# Side-chain changes in a minibinder against peptidyl-tRNA hydrolase

The starting design is an 85-residue minibinder that lays two helices against a largely helical site on peptidyl-tRNA hydrolase from Delphacidae. All structures and outcomes described here are computed predictions, and none has been measured in the laboratory.

Target sequence: MENYTAFLAGVAIGITTSLLVKGNRVKDIKCLFDIVLNKRDSCKMVFVVRNDLGMTKGKIAAQCSHAAIMCYDKAVNQAPEILRRWNHEGQAKIVLKLDGGEKELQKIVDKATSLNIINMTVRDAGLTEVPRGTVTVLGIGPAPARLIDLASGHLKLM

Starting binder: GRQERKEIRQEIKELKAMYKEARDMNEEYYELTVSRIRDDYPDDQPAIRDAKIAQALADYLEDDADNKLIFDTYMAMFKAELAAA

Folding the sequences together gives this model.
């Protein structure tokens, strides 16, 4: 029923009029592009689990929990408005598997970083079959689902 | 004056970069979405697959138009200010 394009255009015109009087116009224009980017999406956090390491279910759960706390702590300072949205929306968390190794994980880290999405690696010194400090889980977000999908949307659910 | 025109030209440069990024991300997301739909709905479900791809295209085109509206609006404003500076 509603024409979302006409609504968004009305919002943009109103914001433009207000911004001509004040402030950093480039930052405000960036916000308008961000509104278009995110208008259909809720926020989520994802965990990319190194499936090749053969971790037990309990270990995976603990590592993902650690990643969630690390991402949350980072978001308090770096993305407080996104964190507020994610909290309000129910704190969606998705667990994905990566069958590739550390090189394939680094590609996802690099993409998330390029998109300016919080990403945190969990390293574990307790696995006997792997070098100490092996990355076991990558946490990404919280962030709008579209951005998360650009970084990790090619991966399958665990 | 001269300093005012320099600042406006820098804002135009930044607007062009933001618009290019927004267009690139919209296209990349559209391609990802179509790829995932084809993975999820193989050839034995063509009616569902085609409907979902059609919706993904419609969303892409709407966002492309919204990004262009933002770009055209501010570019026109900056160009008018540049001519008056």
């Amino acid at each position: 029923m509603e024409n979302y394009t006409a609504f968004l255009a009305g919002v943009a015109i109103g914001i433009t009029t207000s911004l001509l009087v004040k402030g950093n116009r480039v930052k405000d224009i960036k916000c308008l592009f961000d509104i278009v980017l995110n208008k259909r999406d809720s926020c989520k956090m994802v965990f990319v689990v190194r499936n090749d390491l053969g971790m037990t279910k309990g270990k995976i759960a603990a590592q993902c929990s650690h990643a969630a706390i690390m991402c949350y702590d980072k978001a308090v300072n770096q993305a407080p408005e996104i964190l507020r949205r994610w909290n309000h929306e129910g704190q969606a968390k998705i667990v994905l598997k990566l069958d590739g190794g550390e090189k394939e994980l680094q590609k996802i880290v690099d993409k998330a970083t390029s998109l300016n999405i919080i990403n945190m690696t969990v390293r574990d010194a307790g696995l006997t079959e792997v070098p100490r400090g092996t990355v076991t889980v990558l946490g990404i977000g919280p962030a709008p689902a579209r951005l998360i999908d650009l970084a990790s949307g090619h991966l399958k659910l665990m | 004056g001269r300093q005012e025109r320099k600042e406006i030209r820098q804002e135009i440069k930044e607007l062009k970069a933001m618009y290019k990024e927004a267009r690139d991300m919209n296209e990349e997301y559209y391609e990802l979405t179509v790829s995932r739909i084809r993975d999820d709905y193989p050839d034995d479900q063509p009616a569902i697959r085609d409907a979902k791809i059609a919706q993904a295209l419609a969303d892409y085109l709407e966002d492309d138009a919204d990004n262009k509206l933002i770009f055209d609006t501010y570019m026109a404003m900056f160009k008018a200010e540049l001519a008056a500076a």

The binder's first helix places Leu15, Met18, Tyr19 and Ala22 around the target's Phe33, then runs on toward the target's Asp149 and Leu150. Its second helix sets Ile70, Tyr74 and Phe78 against a hydrophobic strip that includes the target's Ile29 and Leu32. Acidic binder residues form salt bridges with the target's Arg25, Lys39, Arg40, Lys111 and Arg146.

Each variant is made from, and compared with, the best design so far, called the template. Changes are always in the binder.

## Phenylalanine in place of Tyr19

The binder's Tyr19 rests against the target's Phe33. With phenylalanine in its place, predicted binding stays about the same, and the starting design remains the template.

The new ring keeps that contact, suggesting that the tyrosine hydroxyl contributes little.

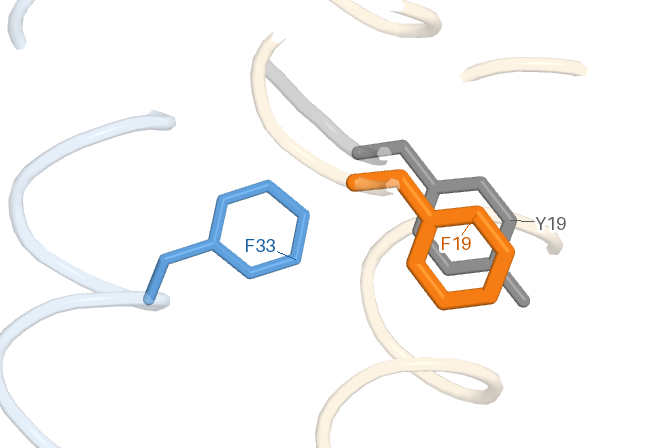
Phenylalanine in place of Tyr19 beside the target's Phe33, with the old side chain gray, the new one orange and target residues blue. The close-ups each come from a single predicted structure, whose polar contacts are dashed; the discussion ignores those that don't recur across predictions.

## Leucine, arginine and phenylalanine in place of Glu14, Tyr74 and Met77

In the template, Glu14 touches the target's Val26, Tyr74 lies against its Ile29 and Leu32, and Met77 grazes its Arg25. Carrying leucine at 14, arginine at 74 and phenylalanine at 77, the binder is predicted to bind worse, so the template stays.

Leu14 still meets Val26. Arg74 leaves the target's Leu32 and hydrogen-bonds to the backbone of its Leu19, Val21 and Asn24, while Phe77 meets its Lys22 and Gly23. The binder's Met18 also loses the target's Ile29. Disturbed hydrophobic packing may outweigh the new hydrogen bonds, though no single change can be blamed.

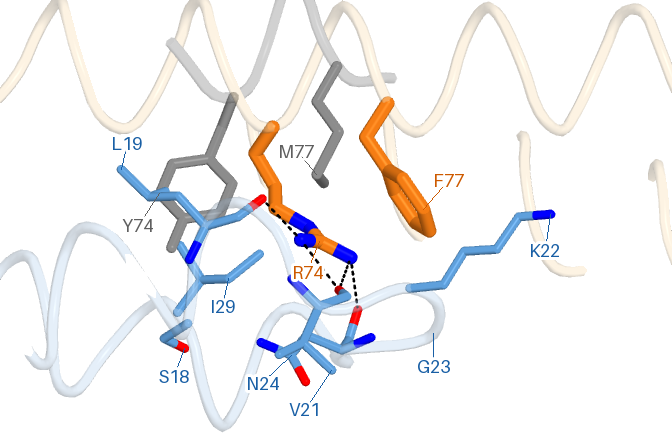
Arginine and phenylalanine in place of Tyr74 and Met77, with target residues including Leu19, Val21, Lys22, Asn24 and Ile29.

## Methionine, lysine and phenylalanine in place of Ile12, Glu28 and Leu32

The binder's Ile12 has no lasting target contact. Glu28 pairs with the target's Lys111 and touches its Leu150, and the binder's Leu32 meets the target's Asp149 and Gly153. Swapping in methionine at 12, lysine at 28 and phenylalanine at 32 is expected to give a weaker binder, and the changes are dropped.

Met12 makes no lasting contact either, and Phe32 keeps the leucine's partners. Lys28 loses the salt bridge, and the binder's Arg36 loses its own with Asp149. A positive charge near Lys111 is a plausible cost, but this variant does not isolate it.

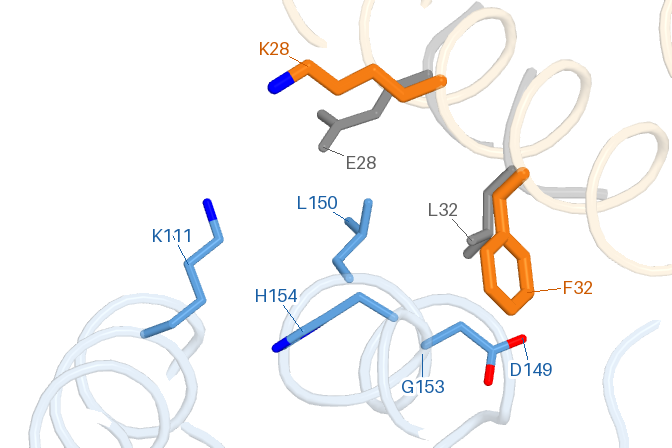
Lysine and phenylalanine in place of Glu28 and Leu32, with the target's Lys111, Asp149, Leu150 and Gly153.

## Isoleucine, alanine and glutamate in place of Tyr29, Leu32 and Asp63

The binder's Tyr29 lies against the target's Arg146 and Leu150, and its Leu32 against Asp149 and Gly153. Asp63 touches the target's Val36 and pairs with its Lys39, Arg40 and Arg146. The prediction for isoleucine at 29, alanine at 32 and glutamate at 63 is a loss, leaving the template as it is.

Ile29 retains the tyrosine's partners, but Ala32 only brushes Leu150, and Glu63 loses Lys39. Reduced packing and poorer charge pairing could both contribute.

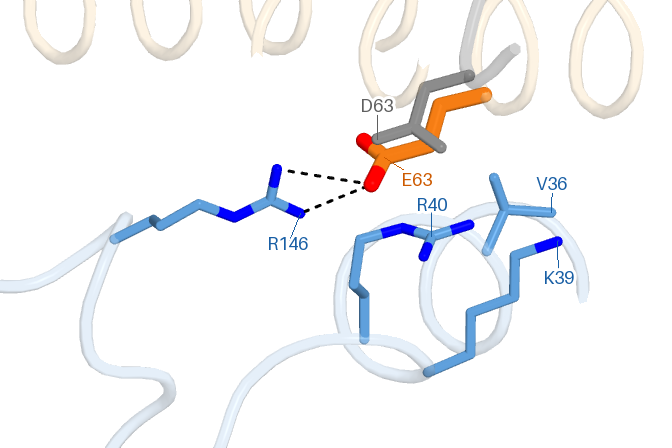
Glutamate in place of Asp63, with the target's Val36, Lys39, Arg40 and Arg146.

## Isoleucine, lysine and glutamine in place of Met25, Arg36 and Lys79

The binder's Met25 touches the target's Leu37, Arg36 pairs with the target's Asp149, and Lys79 has no regular partner across the interface. With isoleucine at 25, lysine at 36 and glutamine at 79, predicted binding improves. This variant becomes the template, carrying all three changes forward.

Ile25 meets the target's Leu147 instead, Lys36 hydrogen-bonds to the backbone of its Gly153, and Gln79 stays out of contact. A branched hydrophobic side chain may fit well beside Leu147, but the credit belongs to the set.

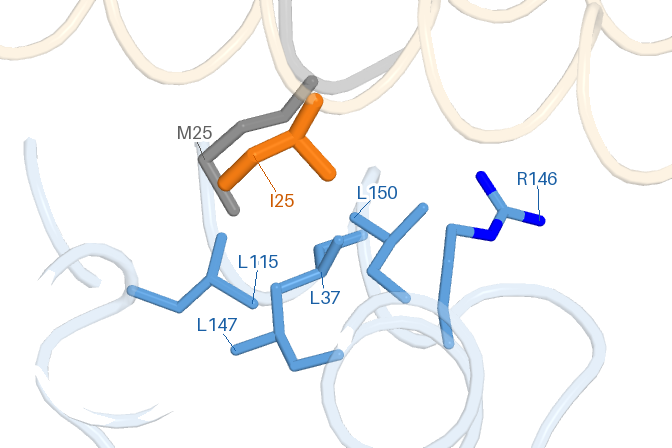
Isoleucine in place of Met25, with target residues including Leu37, Leu147 and Leu150.

## Phenylalanine in place of Leu32

In this template, the binder's Leu32 touches the target's Asp149 and Leu150. Carrying phenylalanine there, the binder is predicted to bind better, and it becomes the new template.

The ring lies against Asp149 and Gly153. Glycine has no side chain, so a broad, flat ring can plausibly cover the backbone it leaves exposed. The earlier loss involving Phe32 probably arose from the accompanying changes or the different template.

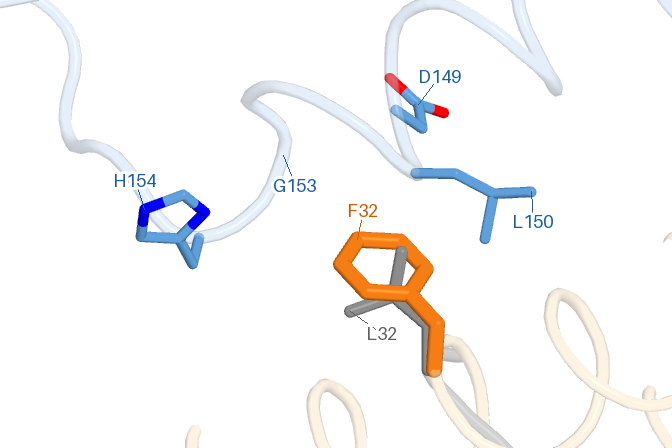
Phenylalanine in place of Leu32, with the target's Asp149, Leu150, Gly153 and His154.

## Tyrosine in place of Asp59

The binder's Asp59 lies against the target's Arg40 and forms a salt bridge with it. Swapping in tyrosine is expected to make a stronger binder, and Tyr59 joins the template.

The salt bridge disappears, but the contact remains. An aromatic ring can lie along an arginine's chain and flat charged tip. With the binder's Glu62 and Asp63 already pairing with Arg40, such packing may be worth more than another negative charge.

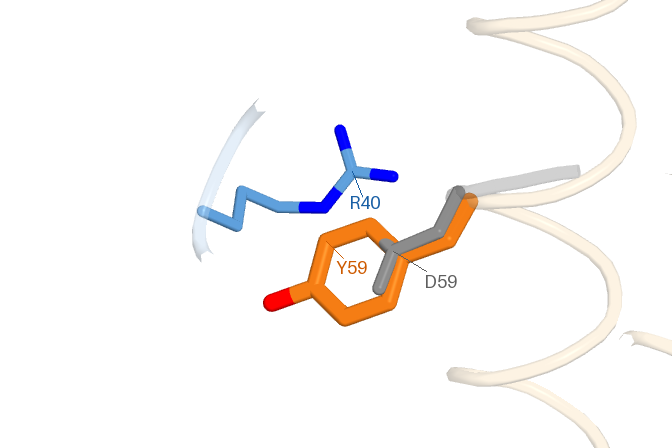
Tyrosine in place of Asp59, beside the target's Arg40.

## Glutamate in place of Asp66

The binder's Asp66 touches the target's Val36 and pairs with its Lys39. For glutamate, the computed result is a loss of binding, so aspartate stays.

Glu66 keeps both partners and also reaches the target's Phe7, while the binder's Asn67 loses Val36. The longer side chain may disturb the local fit despite conserving the charge.

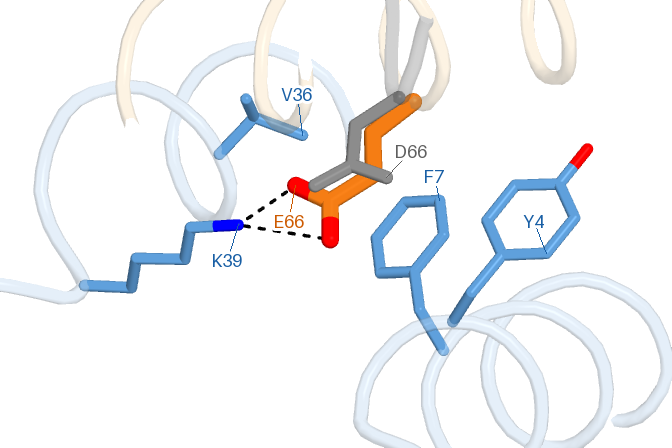
Glutamate in place of Asp66, with the target's Tyr4, Phe7, Val36 and Lys39.

## Leucine in place of Glu21

The binder's Glu21 makes only glancing contact with the target's Asn116. With leucine in its place, predicted binding deteriorates sharply, and the template keeps glutamate.

Leu21 finds no stable partner, and several contacts shift along the second helix. These differences do not explain so large a loss.

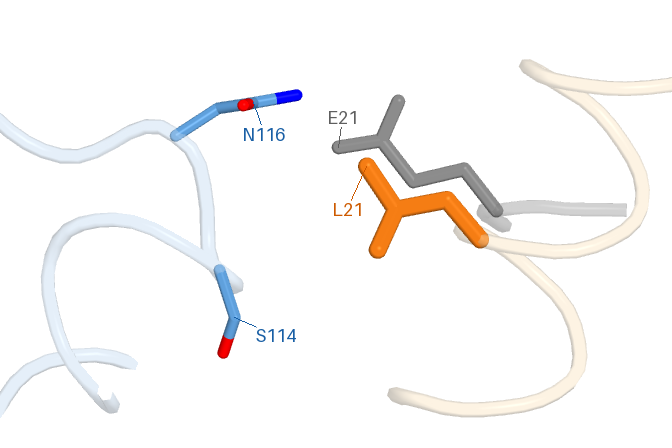
Leucine in place of Glu21, with the target's Ser114 and Asn116.

## Leucine in place of Met18

The binder's Met18 spans the target's Val26, Ile29, Lys30 and Phe33. Carrying leucine instead, the binder is predicted to bind much like the template, which is retained.

Leu18 reaches only Lys30 and Phe33, so hydrophobic contact with these may be sufficient.

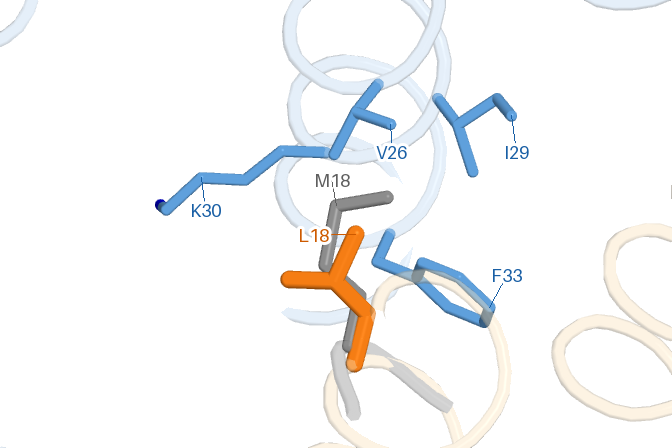
Leucine in place of Met18, with the target's Val26, Ile29, Lys30 and Phe33.

## Tyrosine, glutamine and phenylalanine in place of Glu21, Tyr29 and Tyr59

The binder's Glu21 skims the target's Asn116, Tyr29 covers the target's Arg146, Asp149 and Leu150, and Tyr59 rests on its Arg40. Swapping in tyrosine at 21, glutamine at 29 and phenylalanine at 59 is expected to leave a far weaker binder. None is carried forward.

Tyr21 hydrogen-bonds to the backbone of the target's Leu115, and Phe59 keeps Arg40. Gln29 loses Asp149, and the binder's Asp63 no longer pairs with Arg146. Both large predicted losses so far remove Glu21, which hints that it matters, although the other changes could contribute here.

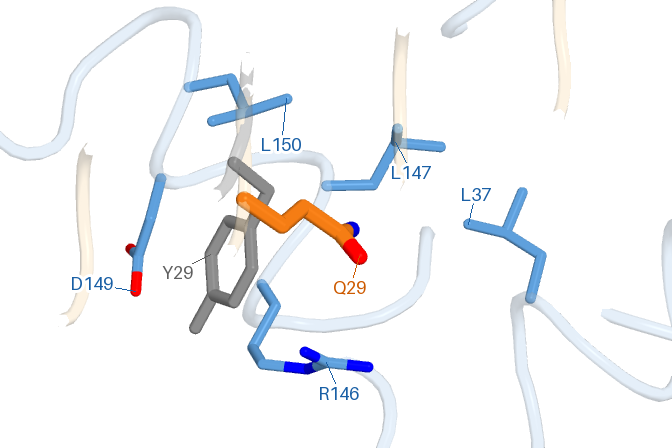
Glutamine in place of Tyr29, with target residues including Arg146, Asp149 and Leu150.

## Aspartate in place of Glu28

The binder's Glu28 pairs with the target's Lys111 and touches its Leu150. The prediction for aspartate is essentially no change, and the template stands.

The shorter Asp28 keeps Leu150 but gives up the salt bridge. That pairing therefore appears dispensable, at least while the position stays acidic.

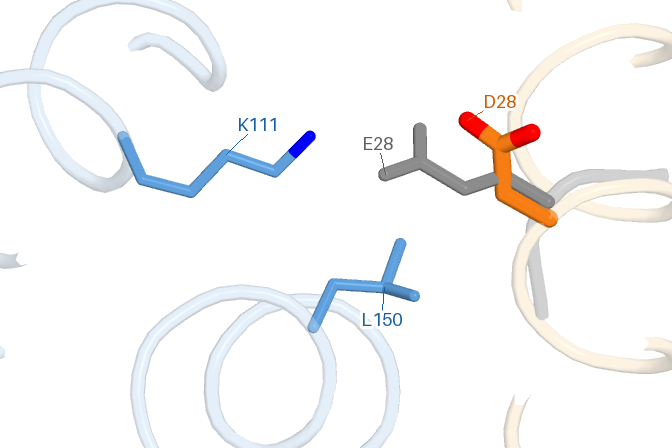
Aspartate in place of Glu28, with the target's Lys111 and Leu150.

## Glutamate in place of Tyr59

The binder's Tyr59 lies along the target's Arg40. With glutamate there, predicted binding deteriorates, so tyrosine is kept.

Glu59 touches Arg40 without forming a salt bridge. Both acids tried here fare worse than tyrosine, supporting the inference that ring packing suits this position better than charge.

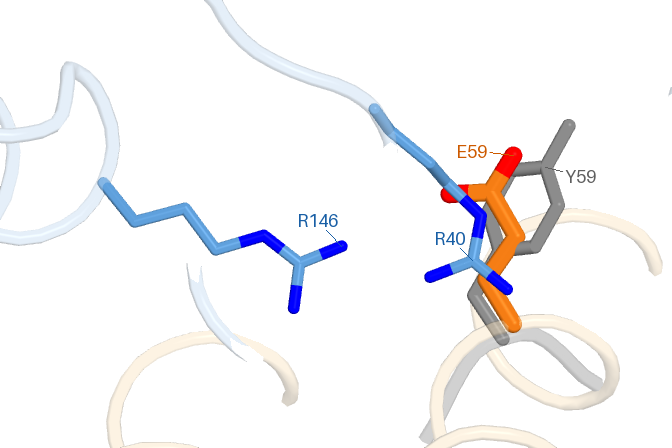
Glutamate in place of Tyr59, with the target's Arg40 and Arg146.

## Phenylalanine in place of Tyr74

The binder's Tyr74 sits against the target's Ile29 and Leu32. Carrying phenylalanine, the binder is predicted to bind about as well as before, and the template is unchanged.

Phe74 keeps these partners and adds the target's Ala12 and Ile15. The hydroxyl seems unnecessary, and the added contacts bring no clear benefit.

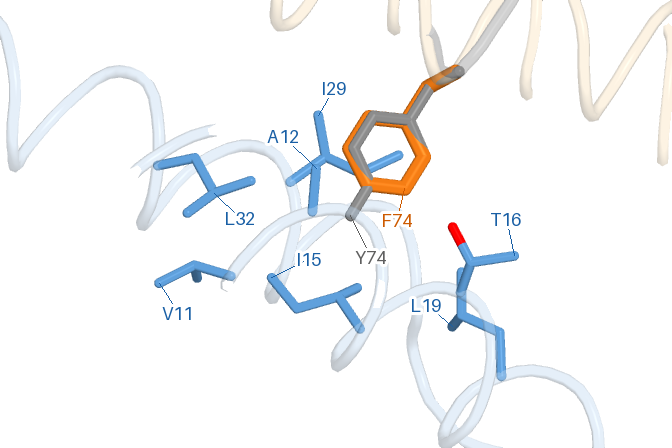
Phenylalanine in place of Tyr74, with target residues including Ala12, Ile15, Ile29 and Leu32.

## Valine in place of Ile70

The binder's Ile70 nestles against the target's Phe7, Leu32 and Phe33. Swapping in valine is expected to give a roughly equal binder, so isoleucine stays.

Val70 preserves the same partners, suggesting that a slightly smaller branched side chain fills the space adequately.

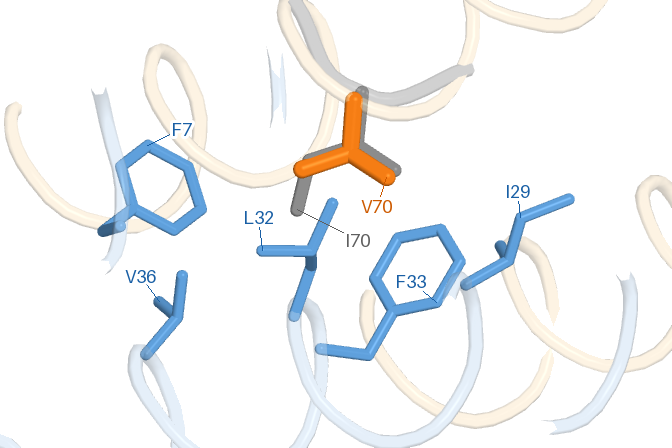
Valine in place of Ile70, with target residues including Phe7, Leu32 and Phe33.

## Valine in place of Leu15

The binder's Leu15 touches the target's Phe33. For valine, the computed binding is about the same, and the template keeps leucine.

Val15 meets the target's Ile29 instead, while the binder's Met18 loses that contact. This hydrophobic patch seems able to repack at little cost.

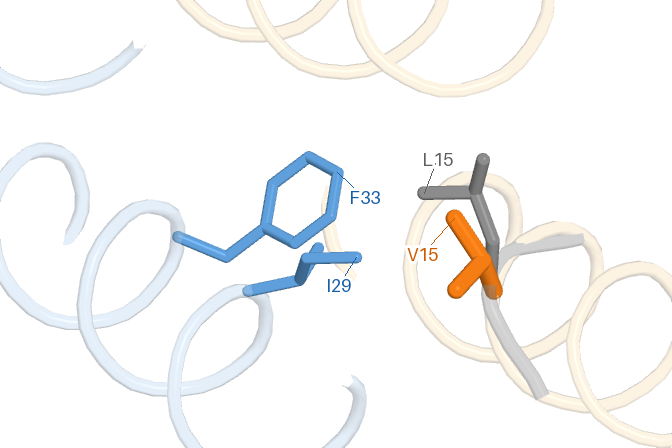
Valine in place of Leu15, with the target's Ile29 and Phe33.

## Arginine, aspartate and isoleucine in place of Glu4, Glu11 and Phe71

The binder's Glu4 has no persistent target contact, Glu11 pairs with the target's Arg25 and touches its Val26, and Phe71 grazes its Phe33. With arginine at 4, aspartate at 11 and isoleucine at 71, predicted binding deteriorates, and the template stands.

Asp11 and Ile71 preserve the earlier contacts, but Arg4 brings positive charge near the target's Lys22 and Arg25. Repulsion is a likely cause, though it is not tested alone.

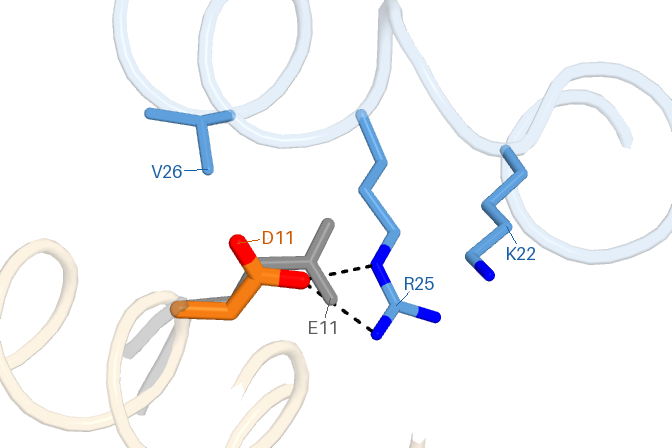
Aspartate in place of Glu11, with the target's Lys22, Arg25 and Val26.

## The final design and what the target favors

The best design overall has isoleucine in place of Met25, phenylalanine in place of Leu32, lysine in place of Arg36, tyrosine in place of Asp59 and glutamine in place of Lys79. It is predicted to bind far better than the starting design, and its interface is modelled with confidence.

Final binder: GRQERKEIRQEIKELKAMYKEARDINEEYYEFTVSKIRDDYPDDQPAIRDAKIAQALAYYLEDDADNKLIFDTYMAMFQAELAAA

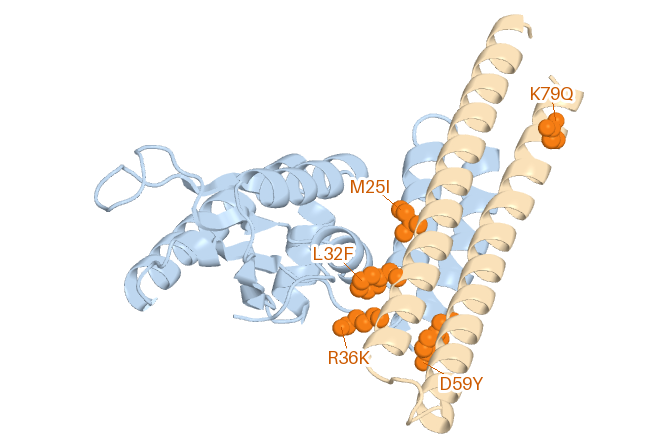
The final complex, with the target pale blue, the binder pale orange and side chains that differ from the start shown as orange spheres.

The predictions favor a hydrophobic center over the target's Ile29, Leu32 and Phe33, supplied by binder positions 15, 18, 19, 70, 74 and 78. The conservative single changes tried here are tolerated but bring no gain. The clearest benefits come from aromatic rings at the margins: the binder's Phe32 against the target's Asp149 and Gly153, and Tyr59 against its Arg40. The binder's Ile25 beside the target's Leu147 is favored too, though only tested together with Lys36 and Gln79.

Around this packing, the favored design keeps acids at 11 and 81 for the target's Arg25, and at 62, 63 and 66 for the basic patch formed by its Lys39, Arg40 and Arg146. The predictions argue against lengthening Asp66, placing an acid at 59, and especially replacing Glu21 with leucine. Less certainly, because the evidence comes from combined changes, they discourage removing the rings at 29 and 74 or adding positive charge at 4 and 28, near the target's own basic residues.